# Redesigning a minibinder against a non-canonical purine NTP pyrophosphatase

The target is the non-canonical purine NTP pyrophosphatase of Asticcacaulis benevestitus.

Target sequence: MLGRPVEAVAIDLTEIQALDTKSVSLFKAKEAYQRLQRTVIVDDTSLGLVALNGFPGALITWALKAGGNEILHRMLPPGAAPDALISTSIGYCDGERTEVVTGEVKGTVSQVSRGANGFGFDSIFIPEGESRTLAEMPDAEKDALSSRRLAIDALRVLLTT

Starting binder: DDEKEKKYRIRIYIKDFDEYARDPANYEKLLEHVQRVIDDILDIIEEVFPADKDVVIYINVAQ

Predicted complex (target, then binder):
């Protein structure tokens, strides 16, 4: 439950086609501000395979809808390393400035899904330094190393200066 | 310092919420994810902005 006074708002934003979340978040933040004339914060997360030069990147939802989480490993060329990068970008626009911050977490994609704690690609991504997928980790441990946490920390610094 | 009557107007948009909300297996997980994101951002807003700030949060549920 949200414990604070918030209002849900529906808005359709243009989804640009890009591999990096930074470009996507920048465009969304500017468009949302232009339509709403209110300060906006937008959040986008991607997963990219190093062997595929960052694909699917910001298109991750399309990949997961097309083939489930396990498509990520199956897309790798024969013999390719399963290295992957999760990137979260947060865009900010208040009409006077537009800024984007990013947090990144390195890891690998597993061959099969493991774990039940989470959704999306959590069951297929193993963070660097771990042997567990994100879905095999408790929330507190996931949050401590998440790309979103890193992006949030960067946003706090940006807005307090 | 919510007790000092700082009131912020926060508007939340969740991309594809209706699609995810139709799947009962995902609904509770979606709410937990959204709650964490919103709480983190609200903590920043309460630290940085004056009361009555009008902010829209757009969340893309990609994972």
């Amino acid at each position: 439950m949200l414990g604070r006074p918030v209002e849900a708002v529906a808005i359709d934003l243009t989804e640009i086609q890009a591999l990096d979340t930074k470009s996507v978040s920048l465009f969304k933040a500017k468009e949302a501000y232009q339509r709403l004339q209110r300060t906006v914060i937008v959040d986008d997360t991607s997963l990219g395979l190093v062997a595929l030069n960052g694909f699917p990147g910001a298109l991750i939802t399309w990949a997961l809808k097309a083939g489930g989480n396990e498509i990520l490993h199956r897309m790798l060329p024969p013999g390719a390393a399963p290295d992957a990068l999760i990137s979260t970008s947060i865009g900010y626009c208040d009409g006077e400035r537009t800024e984007v911050v990013t947090g990144e977490v390195k890891g690998t994609v597993s061959q099969v899904s493991r774990g039940a704690n989470g959704f999306g690609f959590d069951s297929i991504f193993i963070p660097e330094g771990e042997s567990r997928t994100l879905a095999e980790m408790p929330d507190a441990e996931k949050d401590a190393l998440s790309s979103r946490r890193l992006a949030i920390d960067a946003l706090r610094v940006l807005l307090t200066t | 310092d919510d007790e000092k009557e700082k009131k912020y107007r926060i508007r939340i948009y969740i991309k594809d919420f209706d699609e995810y909300a139709r799947d009962p297996a995902n609904y509770e997980k979606l709410l937990e994810h959204v709650q964490r994101v919103i709480d983190d951002i609200l903590d920043i807003i309460e630290e940085v902005f004056p009361a009555d700030k009008d902010v829209v949060i757009y969340i893309n549920v990609a994972q």

Every structure and binding effect described here is a computational prediction, not a measurement.

## Step 1

Changing D to E at position 43, D to K at 54 and V to D at 56 is predicted to make a better binder, which becomes the working design. The longer E43, on the binder's third helix, forms a salt bridge with target R156. K54 gives up the salt bridge to target R38, but D56 makes one while keeping the second strand's backbone pairing with target T39 and I41.

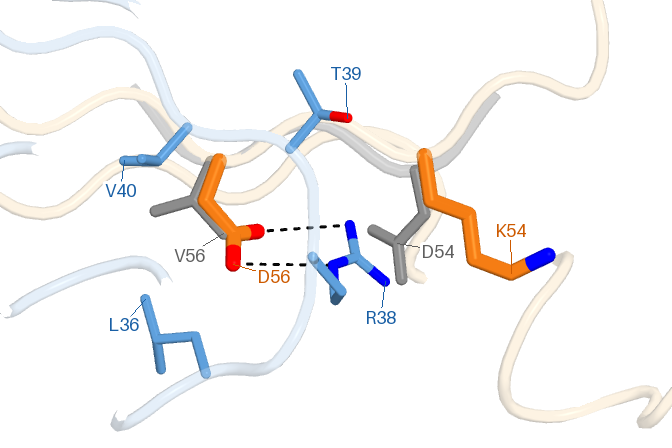
V to D at 56 and D to K at 54 (old side chains gray, new orange) beside target L36, R38, T39 and V40 (blue). In every panel, a dashed line is a polar contact in that particular model; the discussion ignores those that don't recur across predictions.

## Step 2

Introducing R to E at position 9, R to Q at 11 and V to I at 48 loosens predicted binding, so they are dropped. Binder residue 9 keeps its backbone hydrogen bond to target R38, and I48 touches target T160 as well as L159. Q11 removes a like charge near R38 but hardly reaches it, so lost packing may be the cost.

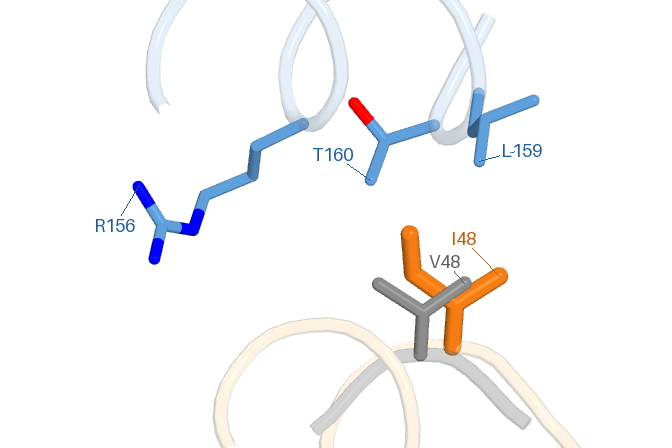
V to I at 48, with target R156, L159 and T160.

## Step 3

The computed effect of R to Y at position 9 and E to K at 47 is negative, and neither is kept. Binder Y9 retains the backbone bond to target R38. K47 is the likelier culprit, replacing a salt bridge to target R156 with a nearby positive charge.

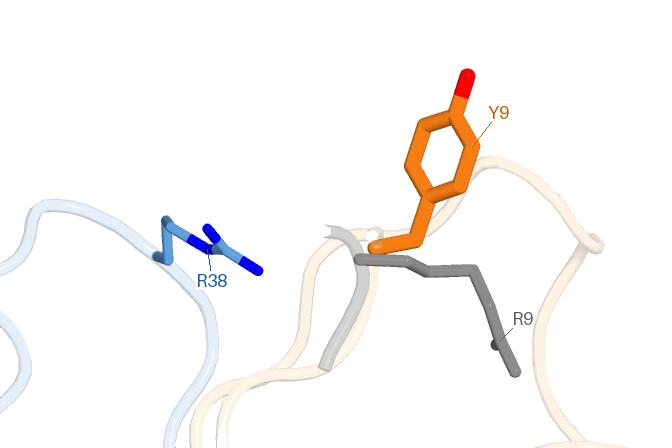
R to Y at 9, with target R38.

## Step 4

With L to V at position 30 and D to W at 40, the model gives a far better binder, and both carry forward. Binder V30 still touches target F119. W40 sacrifices a salt bridge to target R149 but lies against D143, R148, R149 and I152. Its broad ring suits arginine and aliphatic surfaces and probably drives the gain.

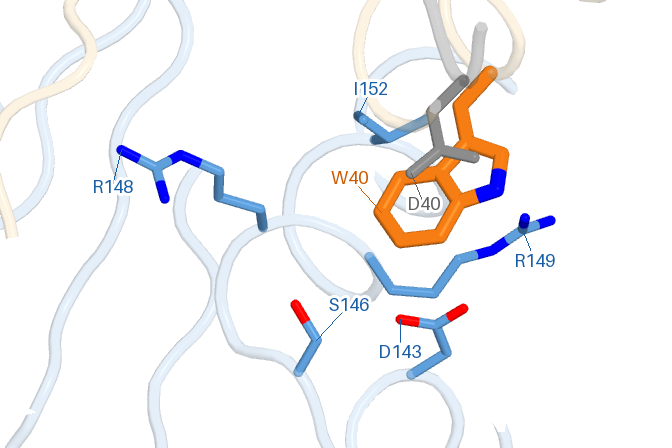
D to W at 40, with target D143, R148, R149 and I152.

## Step 5

Together, K to R at position 4, K to L at 29 and Y to F at 58 tighten predicted binding and join the working design. Binder R4 makes no lasting contact, and L29 rests on target N117 and G118 as lysine did. F58 leaves target K28 and gains A32, L36 and V40, greasy surroundings that plausibly prefer a ring without a hydroxyl.

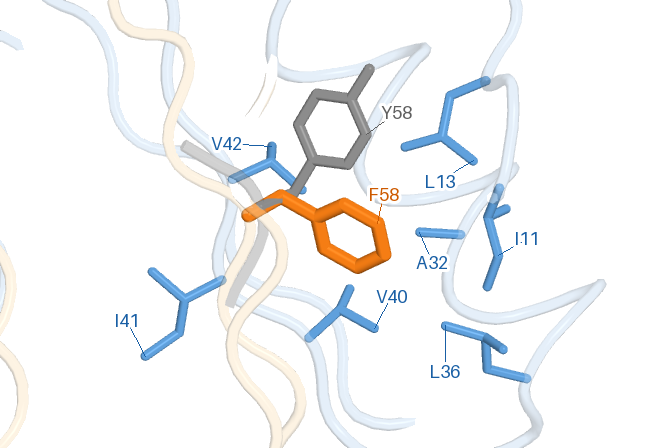
Y to F at 58, among target L13, A32, L36, V40 and V42.

## Step 6

The predicted effect of N to W at position 26, V to Y at 37 and A to L at 62 is negative, so we discard them. Binder W26 finds no partner, while Y37 hydrogen-bonds to target D43. L62 touches target F119 but loses a backbone bond to R148, and binder E19 loses its salt bridge to target K65. The added bulk may disturb the surrounding fit.

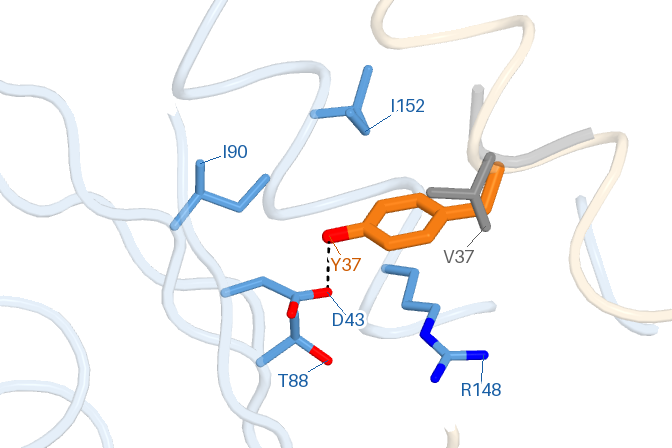
V to Y at 37, with target D43, R148 and I152.

## Step 7

Changing R to K at position 4, I to H at 12 and W to D at 40 is predicted to leave a far poorer binder, and the working design stands. Binder K4 gains a backbone bond to target R38, but H12 lets go of target V6, and D40 retains only target I152. This fits tryptophan mattering, though the loss at 12 could contribute.

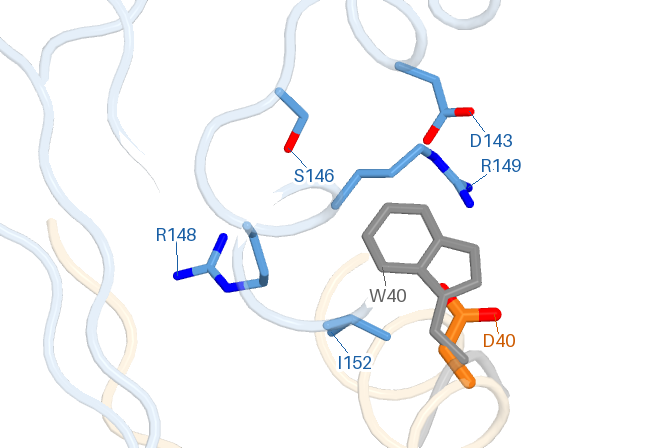
W to D at 40, with target D143, R149 and I152.

## Step 8

Introducing D to S at position 1 and V to T at 37 strengthens modelled binding, and both are kept. Neither residue at binder position 1 engages the target. T37 settles against target R148, which valine only grazed, and binder I41 regains target I41. A small polar side chain may suit this spot, although binder residues 60 and 62 lose backbone bonds to R148.

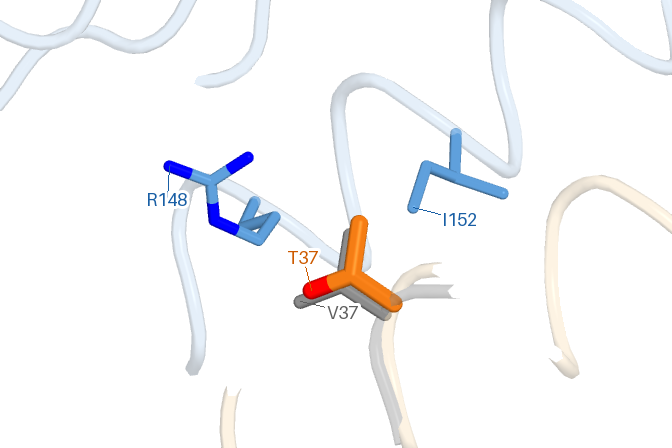
V to T at 37, with target R148 and I152.

## Step 9

The computed effect of L to K at position 29, I to L at 59 and Q to N at 63 is negative, and none is retained. Binder K29 adds a hydrogen bond to target N117, and residue 59 remains marginal. The shorter N63 loses glutamine's hydrogen bonds to target D122 and the F119 backbone, the most apparent cost.

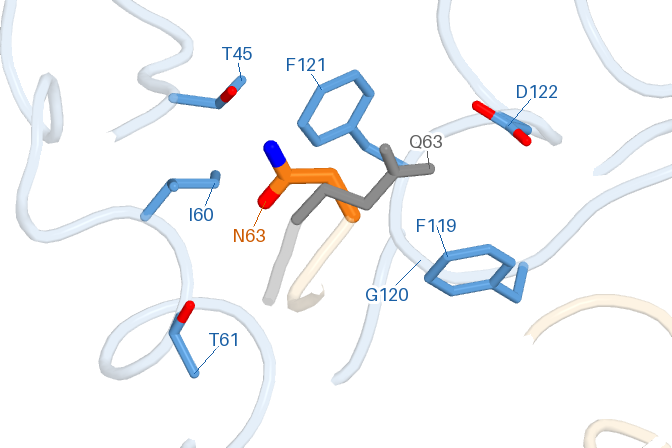
Q to N at 63, with target F119, F121 and D122.

## Step 10

With D to R at position 56 and N to Y at 60, the predicted binder is far poorer, so both are rejected. The binder repositions: R56 loses the salt bridge to target R38 and the strand pairing, while Y60 leaves target D43 for I11 and L36. Either repulsion from R38 or the larger ring could dislodge the strand.

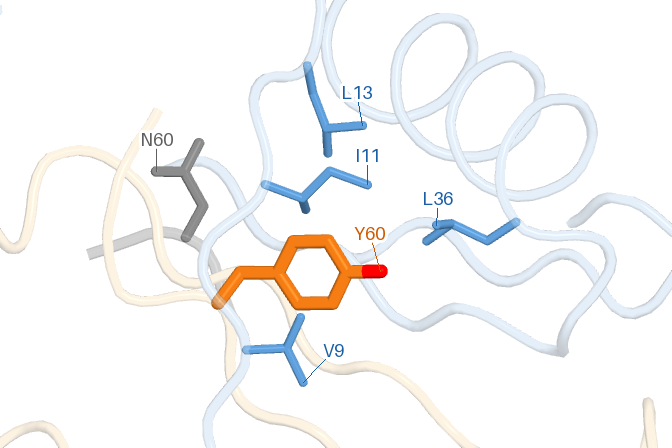
N to Y at 60, with the old binder overlaid on the new pose, near target I11 and L36.

## Step 11

Together, I to V at position 12, V to I at 55 and N to D at 60 roughly preserve predicted binding and are not adopted. Binder V12 and I55 keep their hydrophobic partners, and V12 adds backbone pairing with target E7 and V9. D60 keeps its backbone bond to target D43 but sits near acidic E15 and D44, perhaps offsetting that gain.

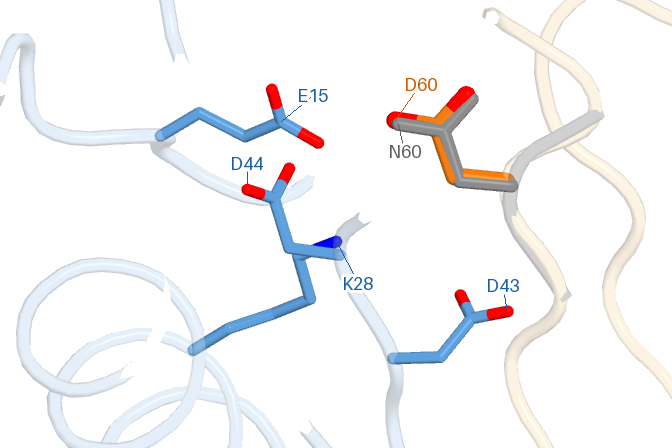
N to D at 60, with target E15, D43 and D44.

## Step 12

The modelled effect of D to E at positions 2 and 18 is essentially neutral, and the working design stays. Both changes conserve charge at binder positions that make no persistent target contact.

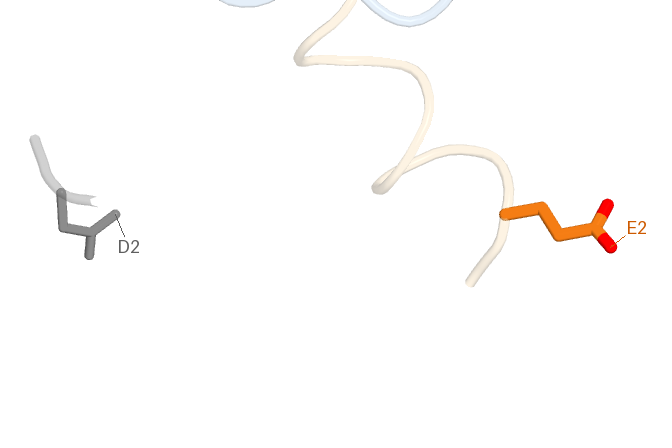
D to E at 2, with the old binder overlaid on the new pose and no target residue close enough to draw.

## Step 13

Changing T to M at position 37 and Q to L at 63 is predicted to give a far poorer binder, and neither survives. Binder M37 extends to target D43, while L63 touches target F119 but cannot make glutamine's side-chain hydrogen bonds. The binder shifts, and its Y8 and R9 release target R38. Crowding, lost polar anchoring or both could be responsible.

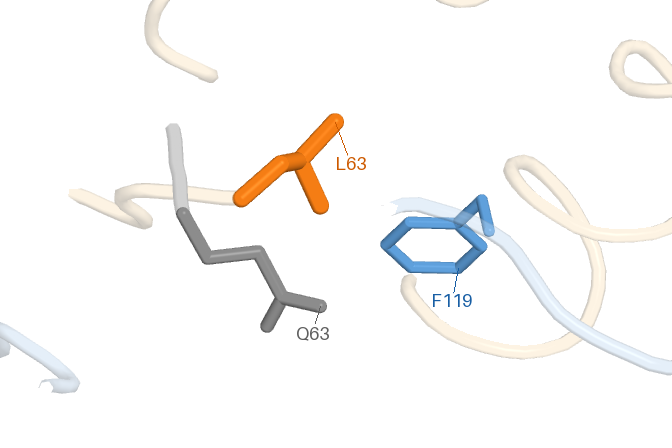
Q to L at 63, with the old binder overlaid on the new pose, beside target F119.

## Step 14

Introducing E to P at position 28 and L to K at 29 leaves predicted binding about the same, so we keep neither. Binder residue 28 stays clear of the target, and K29 again hydrogen-bonds to target N117. Its apparent harmlessness here suggests the loss in step 9 came from position 59 or 63.

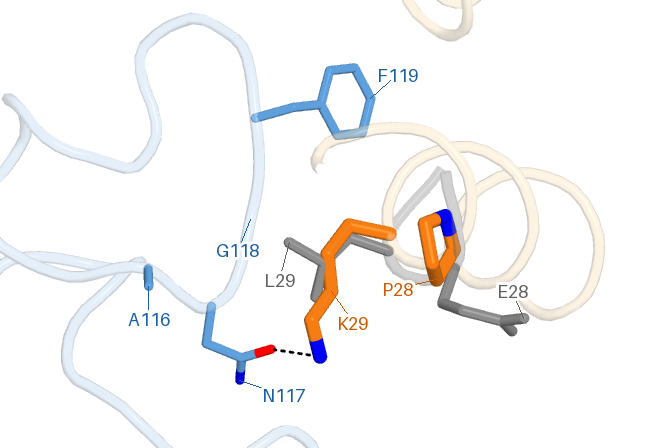
L to K at 29 and E to P at 28, with target N117 and G118.

## Step 15

The computed effect of Y to F at position 13 and T to D at 37 is strongly negative, and both are dropped. Binder D37 forms a salt bridge with target R148, but the binder moves, and F13 trades target V9 and I11 for L13 and K28. The contacts do not reveal which change causes the shift.

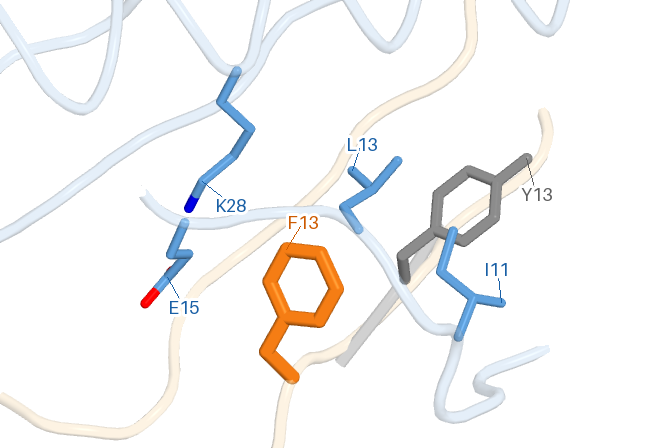
Y to F at 13, with the old binder overlaid on the new pose, near target L13 and K28.

## Step 16

With Y to Q at position 13 and E to Q at 47, predicted binding is about unchanged, and the working design stands. Binder Q13 hydrogen-bonds to the backbone of target V9 and I11, possibly compensating for the salt bridge to target R156 that Q47 gives up.

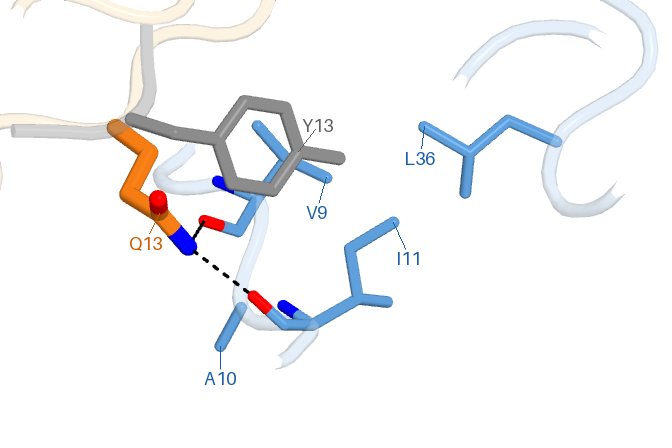
Y to Q at 13, with target V9 and I11.

## What this target wants

The best design combines steps 1, 4, 5 and 8. It is predicted to bind far better than the start, with a confidently modelled interface.

Final binder: SDEREKKYRIRIYIKDFDEYARDPANYELVLEHVQRTIDWILEIIEEVFPADKKVDIFINVAQ

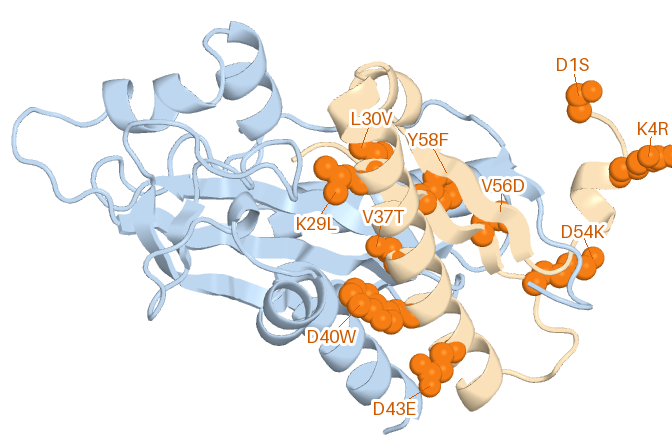
The final complex, with the target pale blue, the binder pale orange and side chains that differ from the start as orange spheres.

The predictions favor a binder that pairs a strand with target T39 and I41 and lays a helix along target R148 to L159. Most changes came in groups, so individual preferences are inferences.

On the strand, they favor an acid at binder position 56 facing target R38, an aliphatic residue at 55 and phenylalanine at 58. On the helix, they favor tryptophan at 40, a small uncharged residue such as threonine at 37, and hydrophobic residues at 41, 44 and 48. Position 47, near target R156, suits glutamate and appears to tolerate glutamine. Elsewhere, position 12 suits an aliphatic side chain against target V6, and 63 suits glutamine, long and polar enough to bond with target D122 and the F119 backbone.

The predictions argue against positive charge at binder positions 47 and 56, bulk at 37 and 60, and aspartate at 37 or 40. New contacts offer little in these models when the binder shifts and loses its existing hold on the target.